# Side-chain requirements at a nanobody interface with cytosine deaminase

The target was cytosine deaminase from Jeotgalibaca dankookensis.

Target sequence: MTNILIRNAHLKDEQPTTDIKISGSKIIEIGNNLVNDNDALEIDAEGNVVLPTFIESHIHPDKAFLEERKPNVSGTLAEALKNTAELKAKYTYDDVFSRAQRLIKWSIRNGTTIMRAIPDVDPFEETLGVRVLVDLREKYKDLLDMQICAFPQEGIVRHPEVYDMMEESIKMGADIVGGCPYSEDSIEDTKKHIEMVFCFGSKI

Starting nanobody, numbered sequentially along the chain: EVQLVESGGGLVQAGESLRLSCAASGSTISNDNVGWYRQPPGKQREGVAAIVARDIILYAESVKGRFAISKANAKNTVYLQMNSLRPEDTAVYYCKVTRDGVNYWGQGTQVTVSS

Co-folded model of the target and the binder:
């Protein structure tokens, strides 16, 4: 939507700086001393490095910043799991939304434009994380492409209510389904878990 | 469009059995996900058993090996056979049918297990 002309960008090691002309969402010219003939916003890179944006392939915005509320004093996985379980029971839409939004804004400021967000789907937070992230994906769609991966953190076989929550998550707008077979109680249940995850994937 | 009526609850002693029924009316449920939930006194409703994806059967760990879910499509009815009942199984039991992401619930039936 905006035309941009970047001046004095360093694109490759040991090469001179160059200019970059952008029309809407596309780079249309790279070269020296480009003319601003389309009313572009000029940005002087001052010889700094200019890179393609970053991709965040694995992030949990629904769990963001929980340590600020209940620090992991021992630094152990066991304490981290205990603290997360206690906090999930108290999740509200506004709490999850504010923490996830803070993370998304921080990611955008640091150059991320593609993100795979992996909210938990379990008996504790139900589909709340998915619902929040669907809303945030719409809110920030002009700045960031977000894939939402519904993730059955606590298992599916051992928690019968989770199956329907996973289907609901797909209907709400989850793009990808994940699996957590390690959370099941037996090897047989792990196999059922994997089968169900493939079944969900066929519905996308 | 689906109405669900649970029956078969009551008072039993620990170790005894009960069979719950959930009769569906208004339309057939043969292709729906079906399940049983329970709400213990003062606690949140929790999943007990389900039949999903037409034939995958799921159980909560606390009831696995003691409870059995089944359905009779010809009778449009879902069952929960509850064996070796324990006082912690005391709850209101609800039938749920899920169709295209829409949940249909029954009114609930009380199960009380005394020591």
């Amino acid at each position: 939507m905006t035309n941009i002309l970047i001046r004095n960008a360093h694109l490759k090691d040991e090469q001179p700086t160059t200019d970059i002309k952008i029309s809407g969402s596309k780079i249309i010219e790279i070269g020296n001393n480009l003319v601003n003939d389309n009313d572009a916003l000029e940005i002087d890179a001052e010889g700094n490095v200019v890179l393609p944006t970053f991709i965040e392939s694995h992030i949990h915005p629904d769990k963001a910043f929980l340590e600020e509320r209940k620090p992991n004093v021992s630094g152990t996985l066991a304490e981290a799991l205990k603290n997360t379980a206690e906090l999930k029971a108290k999740y509200t839409y506004d709490d999850v939304f504010s923490r996830a939004q803070r993370l998304i804004k921080w990611s955008i400021r640091n150059g991320t434009t593609i993100m795979r967000a992996i909210p938990d789907v379990d008996p504790f937070e139900e589909t709340l994380g998915v619902r929040v992230l669907v809303d945030l994906r719409e809110k920030y769609k002009d700045l960031l492409d977000m894939q939402i991966c519904a993730f059955p953190q606590e298992g599916i076989v051992r928690h019968p209510e989770v199956y329907d929550m996973m289907e609901e998550s797909i209907k709400m707008g989850a793009d990808i389904v994940g699996g957590c077979p390690y959370s099941e109680d037996s090897i047989e249940d792990t196999k059922k878990h994997i089968e169900m995850v493939f079944c969900f994937g066929s519905k996308i | 469009e689906v109405q669900l009526v649970e029956s078969g609850g009551g008072l039993v002693q620990a170790g005894e059995s009960l069979r719950l029924s959930c009769a569906a009316s208004g339309s057939t449920i043969s292709n729906d996900n079906v399940g049983w939930y329970r709400q213990p006194p003062g606690k949140q409703r929790e999943g007990v058993a389900a039949i999903v994806a037409r034939d995958i059967i799921l159980y909560a760990e606390s009831v696995k090996g003691r409870f059995a879910i089944s359905k009779a499509n010809a009778k449009n009815t879902v069952y929960l056979q509850m064996n070796s009942l324990r006082p912690e199984d005391t709850a209101v039991y609800y039938c749920k049918v899920t169709r295209d992401g829409v949940n249909y619930w029954g009114q609930g039936t009380q199960v009380t297990v005394s020591s």

All structures and effects on binding described here were computed, and none was measured experimentally.

## The CDR loops and the target's helical face

The first trial, V52->I in the nanobody's CDR2, was predicted to impair binding. V52 had packed against the target's Y163, whereas the isoleucine variant could not be placed reliably on the target. Since the swap added only one carbon, there may have been little spare room beside the aromatic ring.

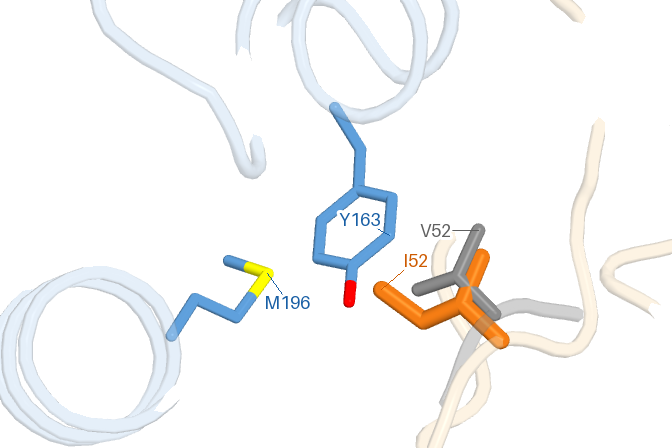
The V52->I swap near target Y163 and M196, with the old side chain in gray, the new one in orange and target residues in blue. These views use one predicted model apiece and draw its polar contacts as dashes; a bond that most other predictions lack is treated as absent in the text.

V52->L, tried on the unchanged baseline, was also predicted to diminish binding. Leucine is as large as isoleucine but branches farther from the backbone, and it too left the binding geometry uncertain. Together, the two results suggested that the contact with target Y163 favored valine's compact size.

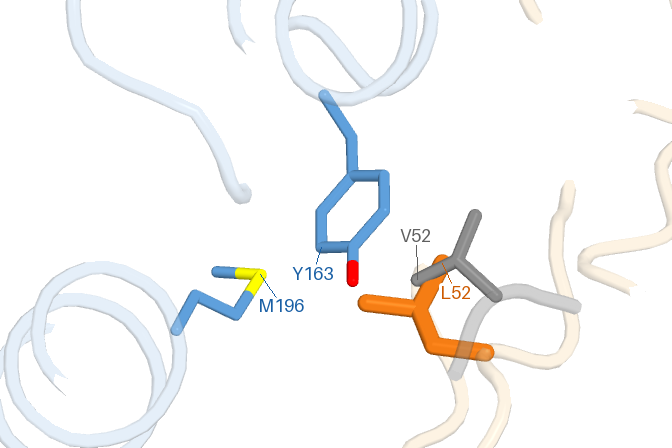
The V52->L swap beside target Y163 and M196.

Farther along CDR2, Y59->P was predicted to impair binding. The tyrosine had only grazed target V157 and P160, yet the proline variant had no dependable pose. Proline lacks an amide hydrogen and restricts the backbone, so the cost plausibly lay in the shape of the main chain.

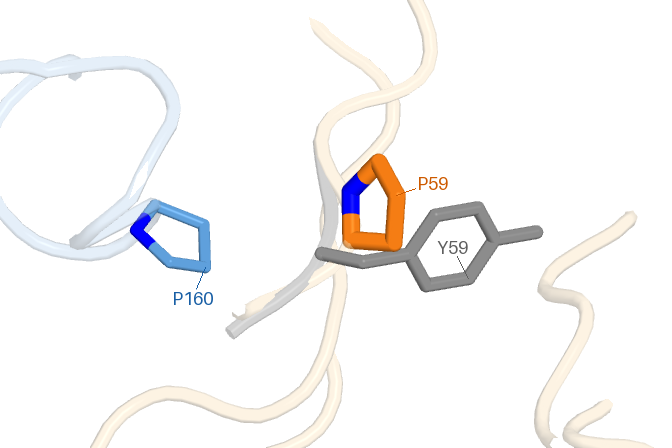
The Y59->P swap near target P160.

In CDR3, D100->N was predicted to diminish binding. D100 had formed a backbone hydrogen bond with target K171, and no trustworthy complex emerged after the swap. Asparagine could in principle keep such a bond, so the contact did not explain the result, although losing a negative charge near a lysine may have contributed.

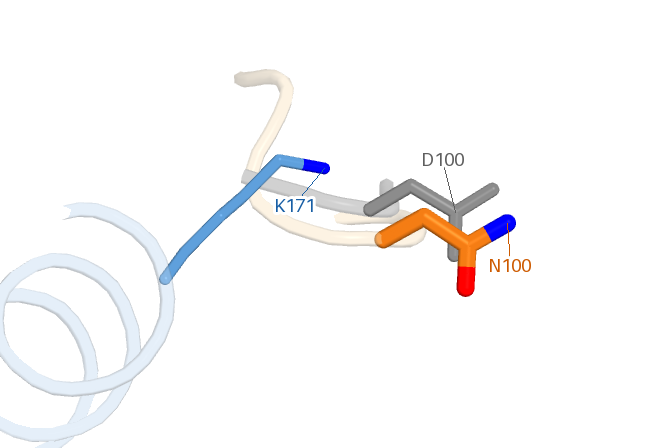
The D100->N swap beside target K171.

Back in CDR2, A53->T was predicted to impair binding. Alanine had made only glancing contact with target Y163, and the threonine variant did not settle into a clear orientation. Its hydroxyl may have lacked a hydrogen-bonding partner in these largely nonpolar surroundings.

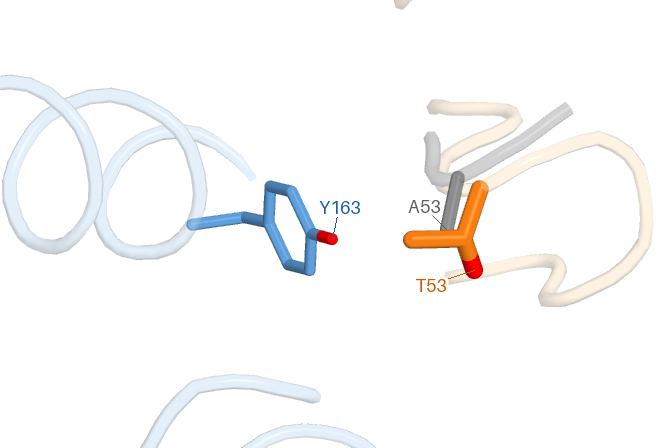
The A53->T swap near target Y163.

The CDR1 swap N33->H was predicted to diminish binding as well. N33 had hydrogen-bonded to the target's acidic D164 and E167, but with histidine the pose became uncertain. A bulkier, rigid ring probably could not reproduce the geometry of the small amide.

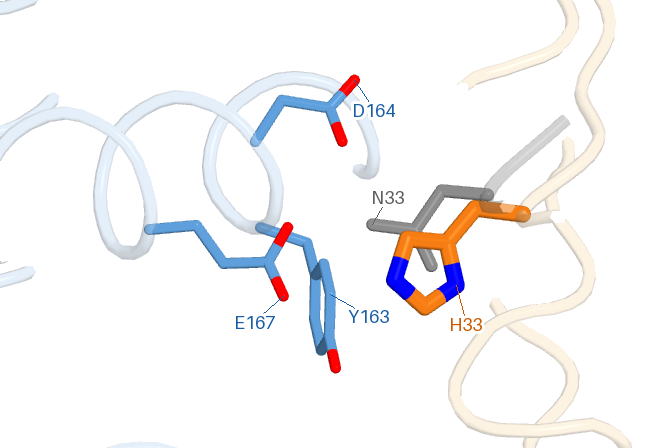
The N33->H swap with target Y163, D164 and E167.

A53->G was likewise predicted to impair binding, and it yielded no reliable complex. Glycine removed the methyl group that had brushed target Y163 and allowed the backbone more freedom, either of which could have been costly. After this trial, the starting nanobody was still the baseline.

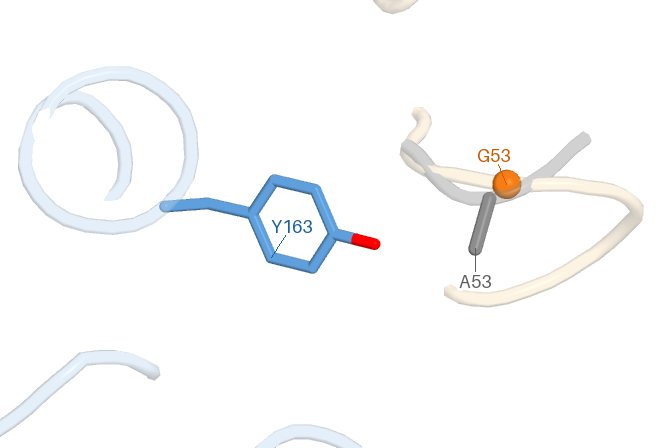
The A53->G swap beside target Y163.

## CDR3 along the target's D164–K171 segment

N103->Y was predicted to improve binding and was carried forward. The asparagine had made no lasting contact with the target, whereas tyrosine packed against target D164 and hydrogen-bonded to E168. The longer side chain apparently reached unused helical surface, offering a ring for packing and a hydroxyl suited to an acidic partner.

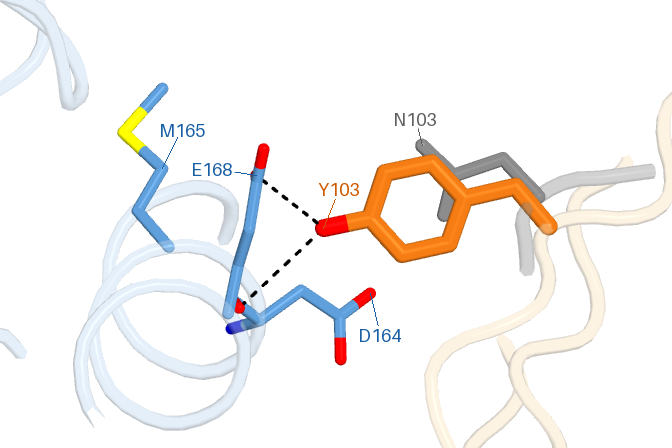
The N103->Y swap with target D164, M165 and E168.

On this new baseline, G101->K was predicted to diminish binding sharply and was discarded. Glycine had lain at the fringe of target K171, and the lysine variant could not be positioned with confidence. The swap may have brought like charges together or disturbed a turn that depended on glycine's flexibility.

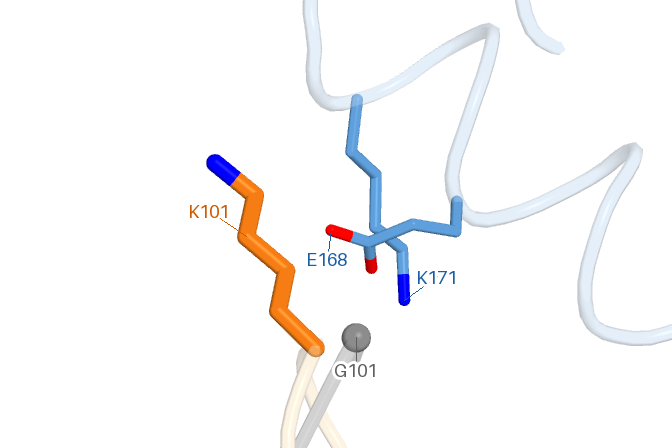
The G101->K swap near target E168 and K171.

## CDR2 between the target's V157 loop and M196 helix

Y59->I was predicted to boost binding greatly and joined N103->Y in the baseline. Where tyrosine had merely skimmed target V157, R158 and P160, the backbone of I59 formed a hydrogen bond with the backbone of V157. The neighboring nanobody residue L58 also gained packing against target Y163, while N33 lost its hydrogen bond to target D164. A smaller, beta-branched residue, which favors an extended backbone, may have let this stretch sit more snugly against the target.

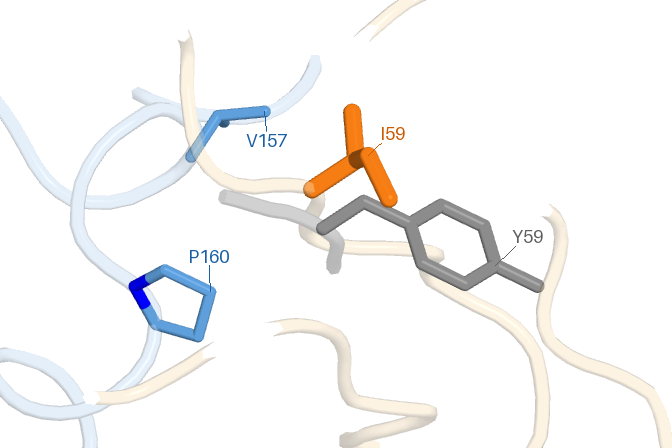
The Y59->I swap with target V157 and P160.

The adjacent swap L58->R was predicted to impair binding severely. Leucine had packed among target V157, P160, Y163 and M196, and no credible pose remained with arginine. A long, charged side chain was probably ill suited to this hydrophobic patch, where its charge would be shielded from water.

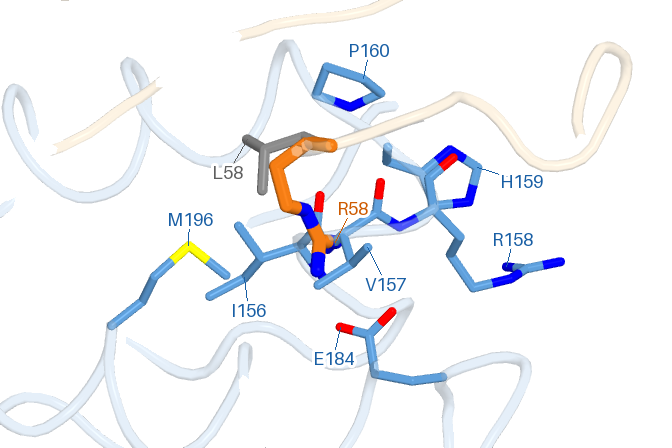
The L58->R variant laid onto the baseline's pose, with target I156, V157, R158, H159, P160, E184 and M196.

I56->R was also predicted to diminish binding substantially, leaving the baseline unchanged. Isoleucine had packed against target K192, E195 and M196. Arginine kept the M196 contact and formed a salt bridge with E195, and the nanobody's N33 regained its bond to target D164, but the packing against K192 and E195 was lost. An exposed salt bridge, perhaps offset by repulsion from K192, seemed a poor exchange for close nonpolar contact.

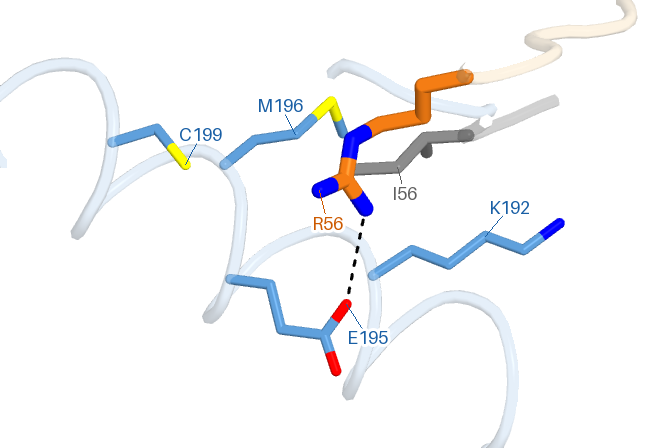
The I56->R swap with target K192, E195, M196 and C199.

A53->V was predicted to improve binding and became part of the baseline. In place of alanine's marginal contact, valine packed against target Y163 and C199. Elsewhere in the nanobody, R54 gained a salt bridge with target E195, and N33 recovered its hydrogen bond to target D164. Valine resembles threonine in shape but has a methyl in place of the hydroxyl, so the swaps at this position pointed to a preference for modest, wholly nonpolar bulk. The comparison was imperfect, because threonine and glycine had been tried on an earlier baseline.

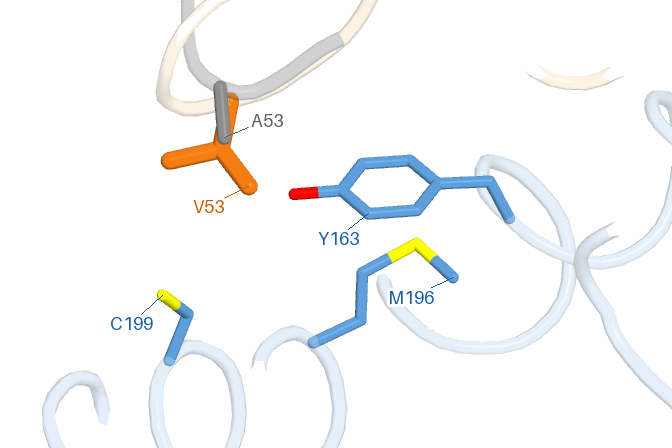
The A53->V swap with target Y163, M196 and C199.

I59->V was predicted to leave binding essentially unchanged, and isoleucine was retained. Valine only brushed target V157, R158 and P160, and both the backbone bond to V157 and the bond from the nanobody's N33 to target D164 disappeared. In exchange, the nanobody's A60 packed against target P160 and its K64 formed a salt bridge with target D185. The backbone bond was thus apparently dispensable, and the small, beta-branched shape shared by isoleucine and valine may have mattered more.

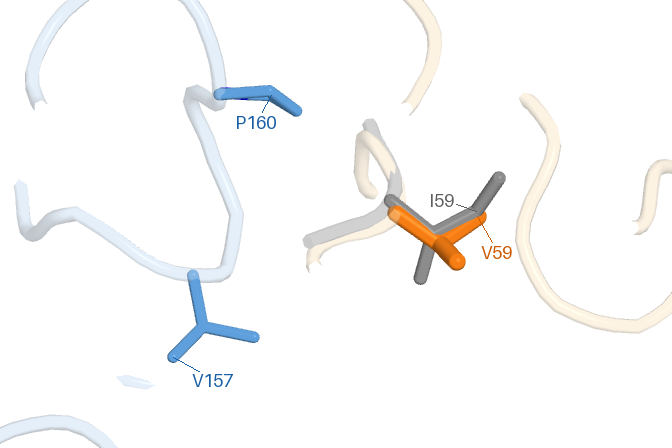
The I59->V swap near target V157 and P160.

## Contacts at the target's D164 and P160

At the base of CDR3, K96->N was predicted to impair binding markedly. Lysine had formed a salt bridge with target D164, and the asparagine variant lacked a well-defined pose. Being shorter and neutral, asparagine probably could neither reach the carboxylate nor balance its charge. Target D164 was also approached by the nanobody's N33, T98 and Y103, and such enclosure may have made a counter-charge especially valuable.

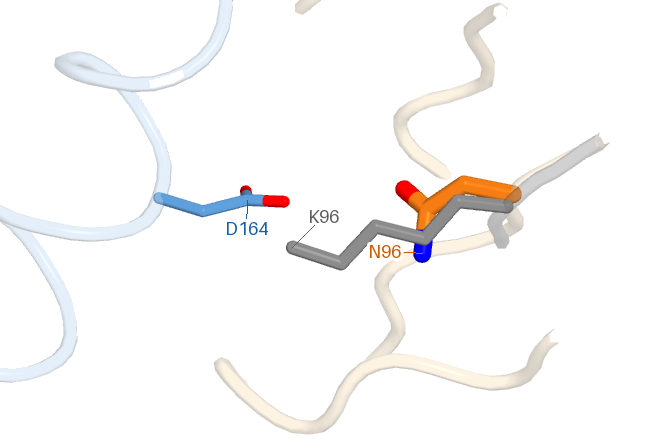
The K96->N variant laid onto the baseline's pose, with target D164.

In CDR2, L58->F was predicted to diminish binding greatly and was not kept. Leucine's packing against target V157, P160, Y163 and M196 gave way to an unresolved pose, even though phenylalanine is also hydrophobic. Both replacements tried here were larger than leucine, which suggested that the patch limited size and shape.

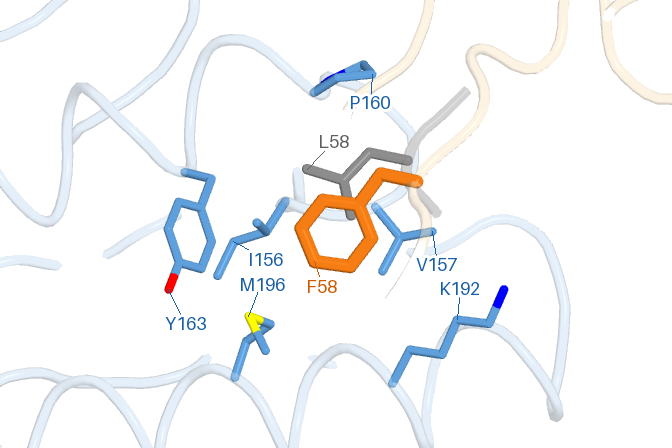
The L58->F swap with target I156, V157, P160, Y163, K192 and M196.

## The interface as a whole

The best design carried A53->V/Y59->I/N103->Y. It was predicted to bind far more strongly than the starting nanobody, and its interface was modelled with confidence.

Final nanobody sequence: EVQLVESGGGLVQAGESLRLSCAASGSTISNDNVGWYRQPPGKQREGVAAIVVRDIILIAESVKGRFAISKANAKNTVYLQMNSLRPEDTAVYYCKVTRDGVYYWGQGTQVTVSS

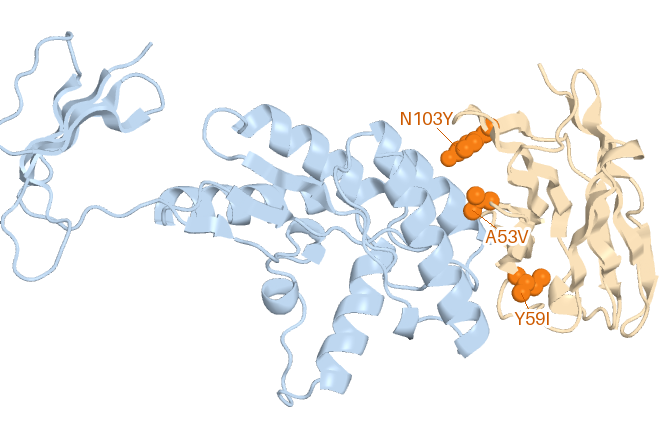
The final complex, with the target in pale blue, the nanobody in pale orange and side chains that differ from the start as orange spheres.

The predictions favored closely fitted aliphatic side chains against the target surface formed by V157, P160, Y163, M196 and C199. In the nanobody, this meant valine at 52 and 53, isoleucine at 56 and leucine at 58. Isoleucine or valine suited position 59, beside the target's V157 loop.

Along the target's acidic helix, the predictions favored a positive charge and well-placed hydrogen-bond donors. These were lysine at nanobody position 96 for D164, asparagine at 33 for D164 and E167, and tyrosine at 103 for D164 and E168. Aspartate at 100 and glycine at 101 were preferred near target K171. The final model also contained a hydrogen bond from T98 to target D164 and salt bridges from R54, E61 and K64 to target E195, R158 and D189, respectively, but no trial altered those nanobody residues.

The predictions argued against extra bulk at nanobody positions 33, 52 and 58, arginine at 56, threonine or glycine at 53, proline at 59, lysine at 101, and loss of charge at 96 or 100. Overall, they favored preserving the established packing and charge pairs while refining positions that had made little or no contact with the target.